The target is a uracil-DNA glycosylase-like domain-containing protein from an Opitutae bacterium.

Target sequence: MGNILNWRPRHGQAYGNRPPTPEEMNFCLPYLRSQIEIVGPRVLIALGKTATDGLLGHDPKRRLSDCRGNWFEFNGIPLMVTYHPSYLLHNPSKASKRKVWEDMLMVMEKLEMPISEKQRGFFL

Starting minibinder: MSRRILFVADRRASDEESLRAARDFLGGFGFRVHRLPDRPSRYFGFVLGVPEAEARRLSARIRRRFFQ

Folding the sequences together gives this model.
């Protein structure tokens, strides 16, 4: 019998209505590490502060606006930081989309993917 | 050559809306995304740069590790 159902995240109150606590993040980190190990990615992208803190360490002073669009590392893998997908749900402007797309363009450049002039101009 | 990209995010109460938004945004640029198993974790991920069959193999490996 597998052991995945034996791990138990600690429950405070309701799930999913709030950011996880540092304890909940730490409890889930071994699963995140296993997923990364299995996938073997060339590049990681952290979406949002919680994922960024999970990969770079908890930092209550970290502001995502200061981190996004910069390169970090996790276990030797290049790591880009950008906004959580819910950010675009609540901030659907061209400016918001352009920020996320600029972060993606940097990833595509890192991977030497072809980038058309049309793609470079999305949301401008 | 592999251009495998892994996106990582925290799960939220509106995961389906957030996942759809991410897929639509990335899909609009021609990226094919494959969601990976994420239970019972508070994190979820997408992988890009792999064909569907490889994404299924990765998902199966993740499920096996979590049932250990």
């Amino acid at each position: 019998m597998g052991n995945i159902l034996n791990w138990r995240p600690r429950h405070g109150q309701a799930y999913g209505n709030r950011p996880p606590t540092p304890e909940e993040m730490n409890f889930c980190l071994p699963y995140l590490r296993s997923q990364i190990e299995i996938v073997g990615p060339r590049v990681l992208i952290a979406l949002g502060k919680t994922a960024t803190d999970g990969l770079l360490g908890h930092d209550p002073k970290r502001r995502l606006s200061d981190c996004r669009g910069n390169w970090f590392e996790f276990n030797g893998i290049p790591l880009m930081v950008t906004y959580h997908p819910s950010y675009l749900l609540h901030n659907p402007s061209k400016a918001s989309k352009r920020k996320v797309w600029e972060d993606m363009l940097m990833v595509m450049e890192k991977l030497e993917m072809p980038i058309s002039e049309k793609q470079r101009g999305f949301f401008l | 050559m592999s251009r495998r990209i892994l996106f990582v995010a925290d799960r939220r109460a509106s995961d389906e809306e957030s996942l759809r938004a991410a897929r639509d945004f990335l899909g609009g640029f021609g990226f094919r995304v494959h969601r990976l198993p994420d239970r019972p974790s508070r994190y979820f991920g997408f992988v890009l740069g792999v064909p569907e069959a490889e994404a299924r193999r990765l998902s199966a490996r993740i499920r096996r590790r979590f049932f250990q």

Every structure and outcome described here was computed, and none was measured.

## Candidate 1

Arg3Val changed a binder loop residue lying against target Met113, Val8Trp a first-strand residue against target Leu32, and Ile62Met a second-helix residue against target Gln35 and Ile38. For this variant, predicted affinity declined, and the starting design remained the running best.

Val3 added target Leu111, Trp8 added target Leu55, and Met62 kept the same partners. Tryptophan may be too bulky where the binder's strand pairs with the target's, although the backbone hydrogen bonds survived.

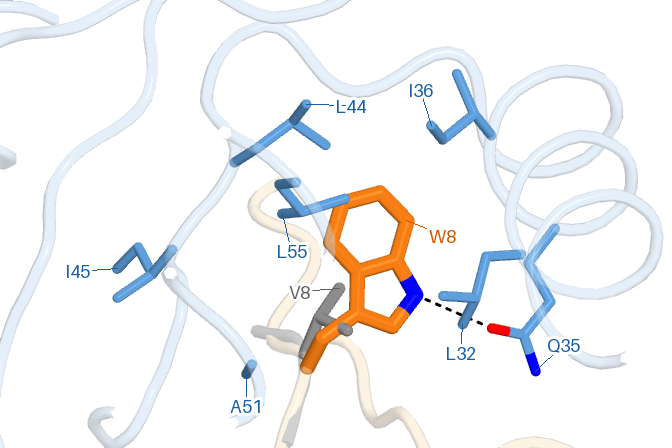
Val8Trp near target Leu32 and Leu55, with the old side chain gray, the new one orange and target residues blue. Throughout, dashed lines are the polar contacts of just the one model drawn; some don't hold up in repeat predictions, and the text doesn't count them.

## Candidate 2

Ser2Gln and Arg3Phe altered the binder's N-terminal loop, which contacted target Arg42 and Met113. In the first helix, Phe29Gly removed a ring nestled among target Trp101, Phe122 and Phe123. The set was a predicted loss for binding and was dropped.

Both loop residues now only grazed the target, and Gly29 offered just a backbone hydrogen bond to target Gln119. Emptying the aromatic cluster probably hurt.

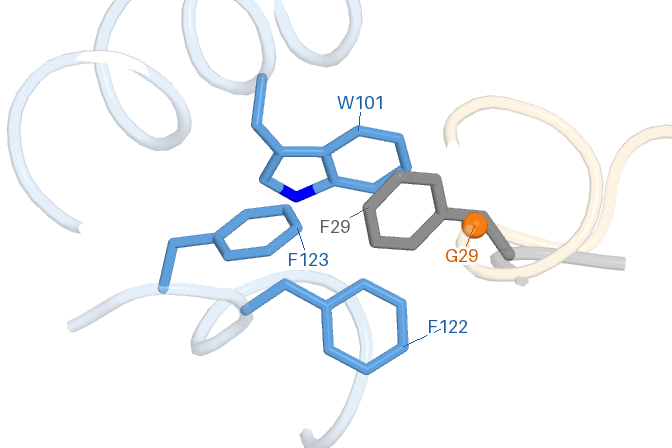
Phe29Gly beside target Trp101, Phe122 and Phe123.

## Candidate 3

Ser2Asp and Arg12Ala replaced loop residues hydrogen-bonded to target Arg42 and Ser86, respectively, while Tyr43Phe changed a second-strand ring resting on target Cys28 and Leu32. The variant was predicted to perform better than the running best and replaced it.

Asp2 and Ala12 made little contact, but Phe43 extended to target Met25, Thr50 and Ala51. Shedding the hydroxyl plausibly let the ring settle into this largely nonpolar patch.

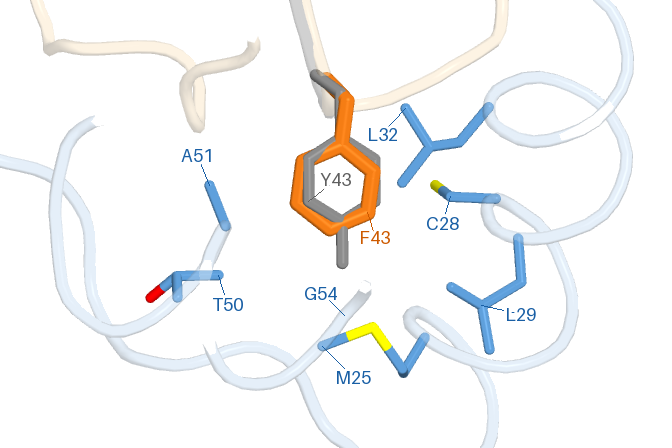
Tyr43Phe among target Met25, Cys28, Leu32, Thr50 and Ala51.

## Candidate 4

Arg4Ile and Pro37Thr changed loop residues hydrogen-bonded to target Val39 and Gln35, respectively. They came with Ala9Val, on the strand by target Leu47, and Glu17Ser, on the first helix by target Leu89. Modelled affinity fell, and none was kept.

Val9 added target His84, but Ser17 and Thr37 largely disengaged. Ile4 preserved the strand pairing while losing the side-chain bond to target Val39's backbone. The lost polar contacts may have outweighed the extra packing.

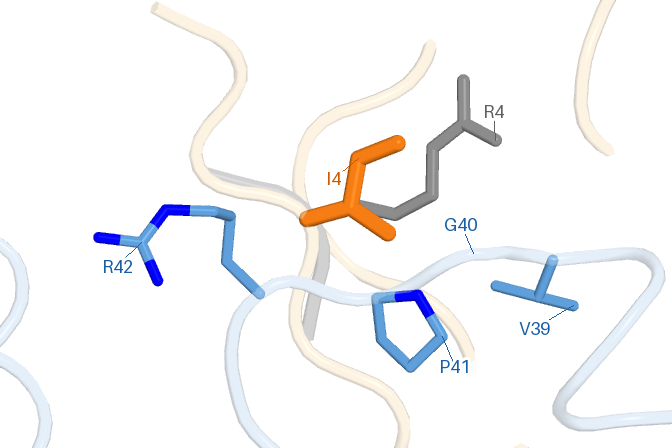
Arg4Ile alongside target Val39, Pro41 and Arg42.

## Candidate 5

Phe7Leu trimmed a strand residue touching target Ile45, Leu47 and Met104, and Ser41Pro changed a loop residue against target Cys28 and Tyr31. Gly28Arg in the first helix and Arg39Val in the loop altered positions without steady partners. Together they were a predicted gain for binding and were carried forward.

Leu7 gave up target Met104, but Arg28 lay across target Trp101, Phe122 and Phe123, a sensible setting for a flat, cationic group. Val39 met target Tyr31 and Leu32, and Pro41 reached target Trp7, Tyr15 and Glu24. Recruiting idle positions likely helped, though no substitution was tested alone.

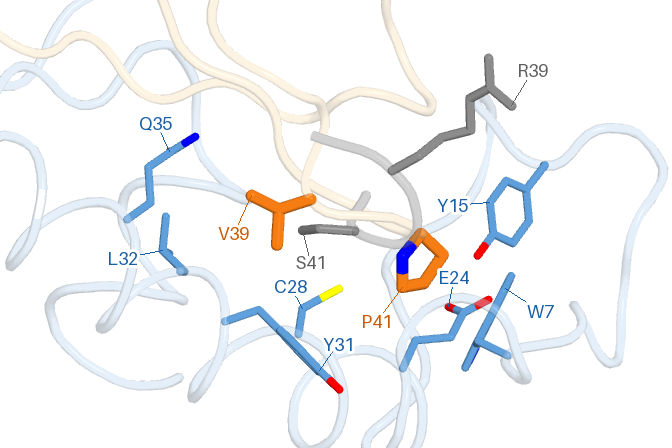
Ser41Pro and Arg39Val near target Trp7, Cys28, Tyr31 and Leu32, with the old binder superposed on the new pose.

## Candidate 6

Val8Phe enlarged the strand residue against target Leu32, and Pro40Ile changed a loop residue against target Ile4. In the second helix, Leu58Trp and Phe66Ile replaced residues that between them touched target Ile38, Ile4 and Tyr31. The variant was predicted to perform far worse than the running best and was discarded.

Phe8 added target Ile36, Trp58 shifted to target Val39, and neither new isoleucine touched target Ile4. Binder Ser14 and Ser18 also lost contacts, suggesting that the added bulk disturbed the binder's seating.

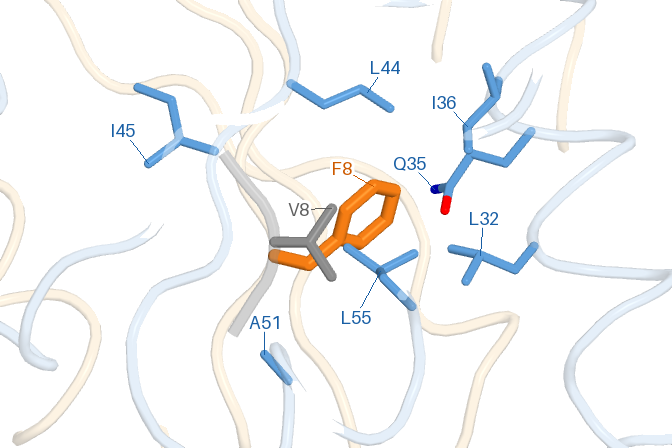
Val8Phe facing target Leu32, Ile36 and Leu44.

## Candidate 7

Ala9Ile enlarged the strand residue by target Leu47, and Phe29Met replaced the helix ring now against target Trp101, Met104 and Met108. Arg42Pro removed a loop salt bridge to target Glu24, and Leu58Ile reshaped a helix contact with target Ile38. Computed affinity declined, so the running best stood.

Ile9 added target His84 and Pro85, and Met29 added target Val107. Pro42 moved to target Trp7 and Tyr15, and Ile58 to target Val39. With gains and losses mixed, the contacts did not identify a cause.

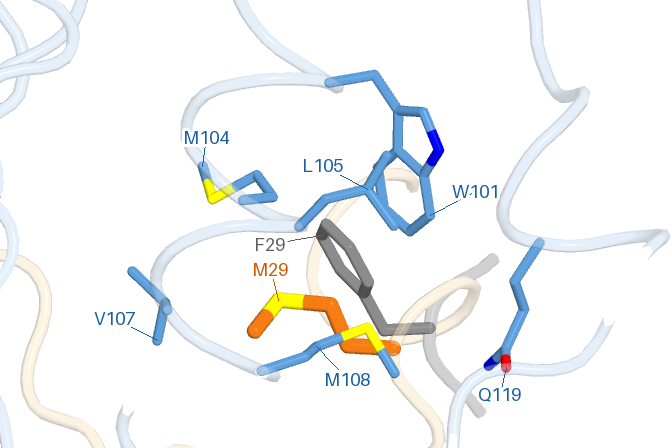
Phe29Met among target Trp101, Met104, Val107 and Met108.

## Candidate 8

Pro40Thr and Arg42Pro changed loop residues, the first touching target Ile4 and the second bonded to target Arg18 and Glu24. Gly45Leu added a second-strand side chain where glycine had skimmed target Gln35. The trio was binding-neutral in the prediction and was not adopted.

Thr40 hydrogen-bonded to target Gln35, Leu45 covered target Leu32 and Gln35, and Pro42 retained target Pro20 and Cys28. The new contacts may have offset the lost salt bridge.

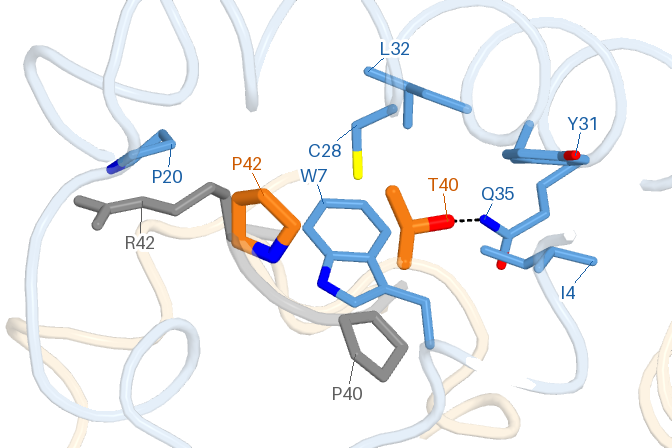
Arg42Pro and Pro40Thr near target Pro20, Cys28, Leu32 and Gln35.

## Candidate 9

Asp2Thr and Arg4Leu changed loop residues hydrogen-bonded to target Arg42 and Val39. In the helices, Glu17Arg reversed a charge beside target Leu89, and Arg65Asn removed a salt bridge to target Glu37. The variant performed worse than the running best in the prediction and was set aside.

Thr2 and Arg17 made only glancing contact, Leu4 kept its packing without the side-chain hydrogen bond, and Asn65 bonded to target Ser34. Losing the polar interactions of both original arginines was a plausible cost.

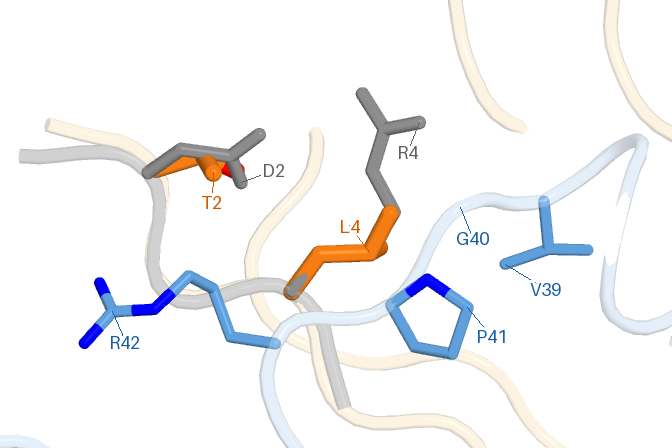
Arg4Leu and Asp2Thr beside target Val39, Pro41 and Arg42.

## Candidate 10

Ile5Val shortened a strand residue touching target Ile45, Val107 and Leu111. With it, Ala9Ile returned beside target Leu47, and Phe29Met beside target Trp101, Met104 and Met108. Predicted affinity improved, making this the running best.

Val5 exchanged target Val107 for Val43, while Met29 picked up that same Val107 and Ile9 reached target His84. Flexible methionine probably suits this hydrophobic helix face. Since Ala9Ile and Phe29Met also appeared in candidate 7, that decline may have reflected Leu58Ile, Arg42Pro or the absence of Ile5Val.

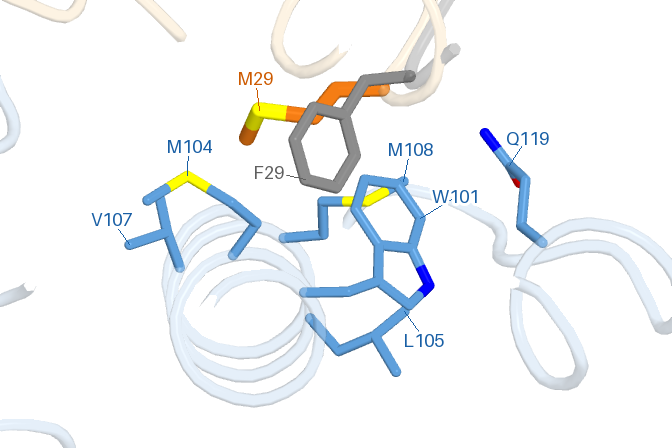
Phe29Met against target Trp101, Met104, Val107 and Met108.

## Candidate 11

Arg3Asn shortened a loop residue bonded to target Glu112's backbone, Arg11Leu changed a loop residue with no steady partner, and Arg65Phe removed the second helix's salt bridge to target Glu37. This was a large predicted loss for binding, and nothing was retained.

Asn3 bonded to target Arg42, Leu11 stayed unengaged, and Phe65 lay against target Ser34 and Ile38. Binder Asp10 also lost its backbone hydrogen bond to target His84, so several broken polar links probably contributed.

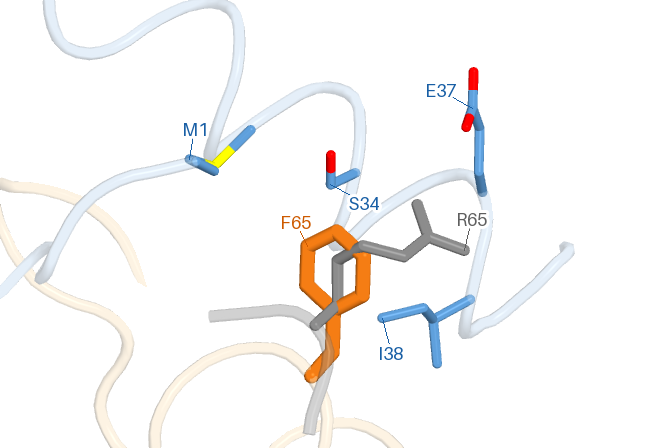
Arg65Phe near target Ser34, Glu37 and Ile38.

## Candidate 12

Arg11Ala changed the same unengaged loop position. In the helices, Met29Ile replaced the residue spanning target Trp101, Met104, Val107 and Met108, and Leu58Tyr enlarged one against target Ile38. The variant was modelled as performing far worse than the running best, which stayed.

Ala11 brushed target Tyr15, Tyr58 added target Val39, and Ile29 traded target Val107 and Met108 for Phe122 and Gln119. Branched isoleucine may lack methionine's reach, and tyrosine may have crowded the second helix.

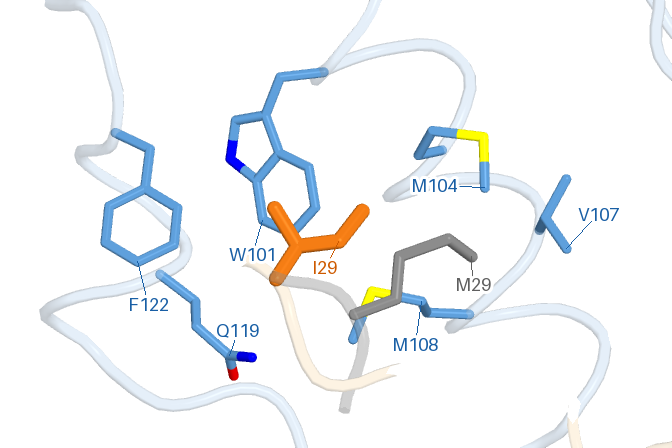
Met29Ile among target Trp101, Met104, Met108 and Phe122.

## Candidate 13

Pro40Thr, Arg42Pro and Gly45Leu were repeated on the newer running best, where the old residues still touched target Ile4, Glu24 and, faintly, Gln35. Predicted affinity held steady, and they were again left out.

Thr40 bonded to target Gln35, Pro42 rested on target Pro20 and Cys28, and Leu45 covered target Leu32 and Gln35. Binder Arg42's salt bridge therefore seemed dispensable, at least in this company.

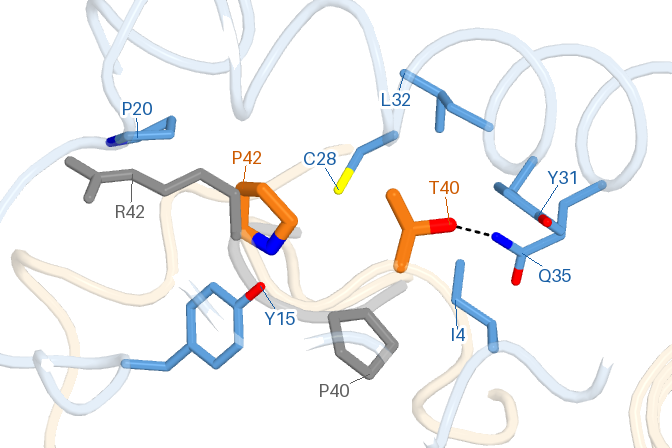
Arg42Pro and Pro40Thr beside target Pro20, Cys28, Leu32 and Gln35.

## Candidate 14

Ala12Gly changed a loop residue grazing target Gly16, Met29Asn replaced the helix contact running from target Trp101 to Met108, and Phe66Trp enlarged a second-helix ring against target Ile4 and Tyr31. The combination was a computed loss for binding and was dropped.

Gly12 made backbone hydrogen bonds with target Gly16 and Asn17, and Trp66 bonded to target Tyr31 and Ser34. Short, polar Asn29, however, left target Met104, Val107 and Met108, which likely cost more than those bonds returned.

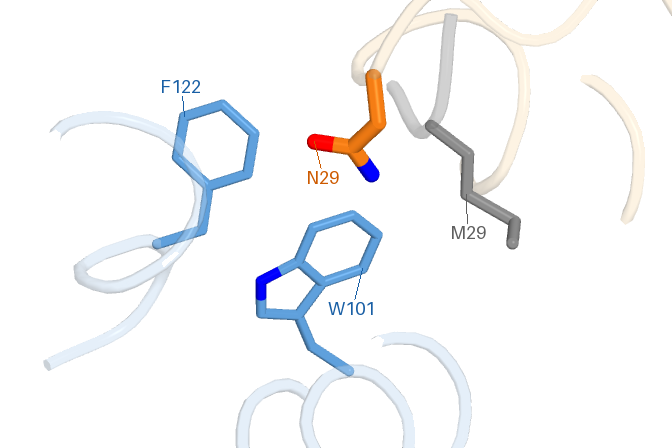
Met29Asn near target Trp101 and Phe122, with the old binder superposed on the new pose.

## Candidate 15

Phe31Tyr altered a loop ring against target Leu111 and Met113, and Arg61Met a helix residue against target Ile38. Phe43Leu removed the strand ring contacting target Met25, Cys28, Leu32, Thr50 and Ala51. The variant was predicted to perform far worse than the running best and was rejected.

Tyr31 lost target Leu111, Met61 kept its partner, and Leu43 touched only target Glu24 and Cys28. Leucine probably could not fill the space the ring had occupied.

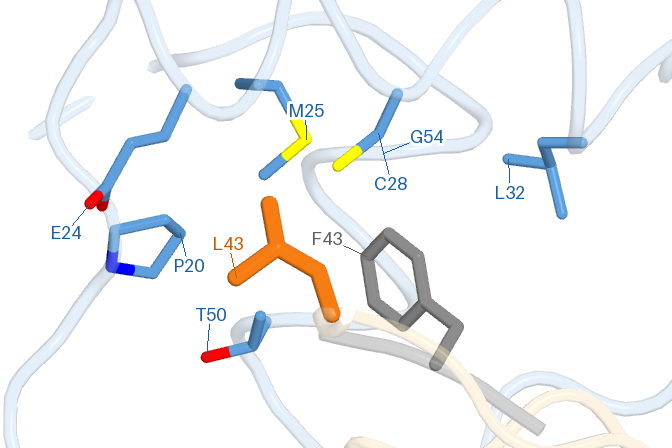
Phe43Leu among target Glu24, Met25, Cys28, Leu32 and Thr50.

## Candidate 16

Ala12Trp, Pro37His and Arg42Met changed loop residues that, respectively, skimmed target Gly16, made a backbone hydrogen bond to target Gln35 and paired with target Glu24. Predicted affinity declined sharply, leaving the running best unchanged.

Trp12 spread over target Arg8, Pro9, Pro20 and Glu24, Met42 lay on target Pro20, Met25 and Cys28, and His37 disengaged. Binder Asp10 and Ala13 both lost target His84, suggesting that tryptophan displaced their loop.

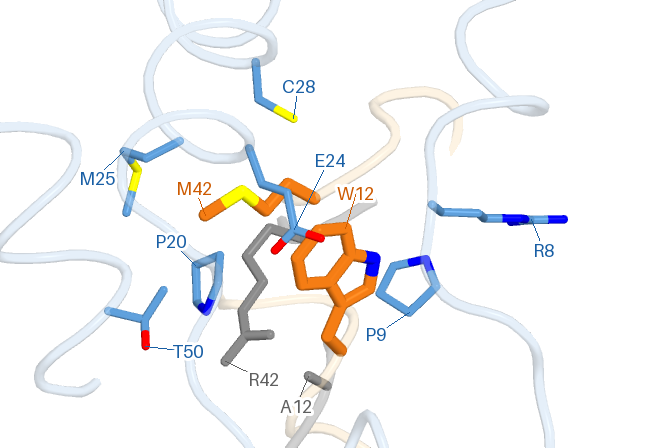
Arg42Met and Ala12Trp near target Arg8, Pro20, Glu24 and Met25.

## What the predictions favor

Candidate 10 was the overall best, with a confidently modelled interface and far better predicted binding than the start. It carried Ser2Asp, Ile5Val, Phe7Leu, Ala9Ile, Arg12Ala, Gly28Arg, Phe29Met, Arg39Val, Ser41Pro and Tyr43Phe.

Final sequence: MDRRVLLVIDRAASDEESLRAARDFLGRMGFRVHRLPDVPPRFFGFVLGVPEAEARRLSARIRRRFFQ

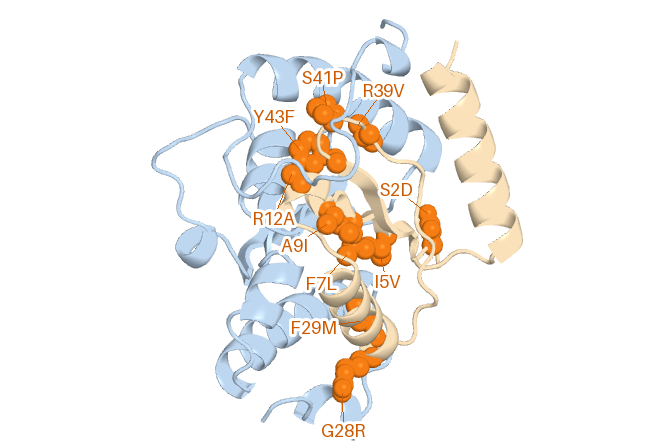
The final complex, with the target pale blue, the binder pale orange and side chains that differ from the start as orange spheres.

Because substitutions always came in groups, preferences at single positions are inferences. The predictions favor a binder strand paired with target Arg42 through Leu47, carrying aliphatic side chains at binder positions 5 to 9. On one flank, they favor binder Phe25, Arg28 and Met29 over the aromatic and hydrophobic surface around target Trp101. On the other, they favor binder Phe43 with compact Val39 and Pro41 around target Cys28 and Leu32. Binder arginines 3, 4 and 65 supply polar links at the edges, and every candidate that lost binder Asp10's backbone bond to target His84 was predicted to bind less well.

The changes to avoid in the binder appear to be aromatics at position 8, replacement of Pro37 or Leu58, short or β-branched residues at 29, and loss of the ring at 43.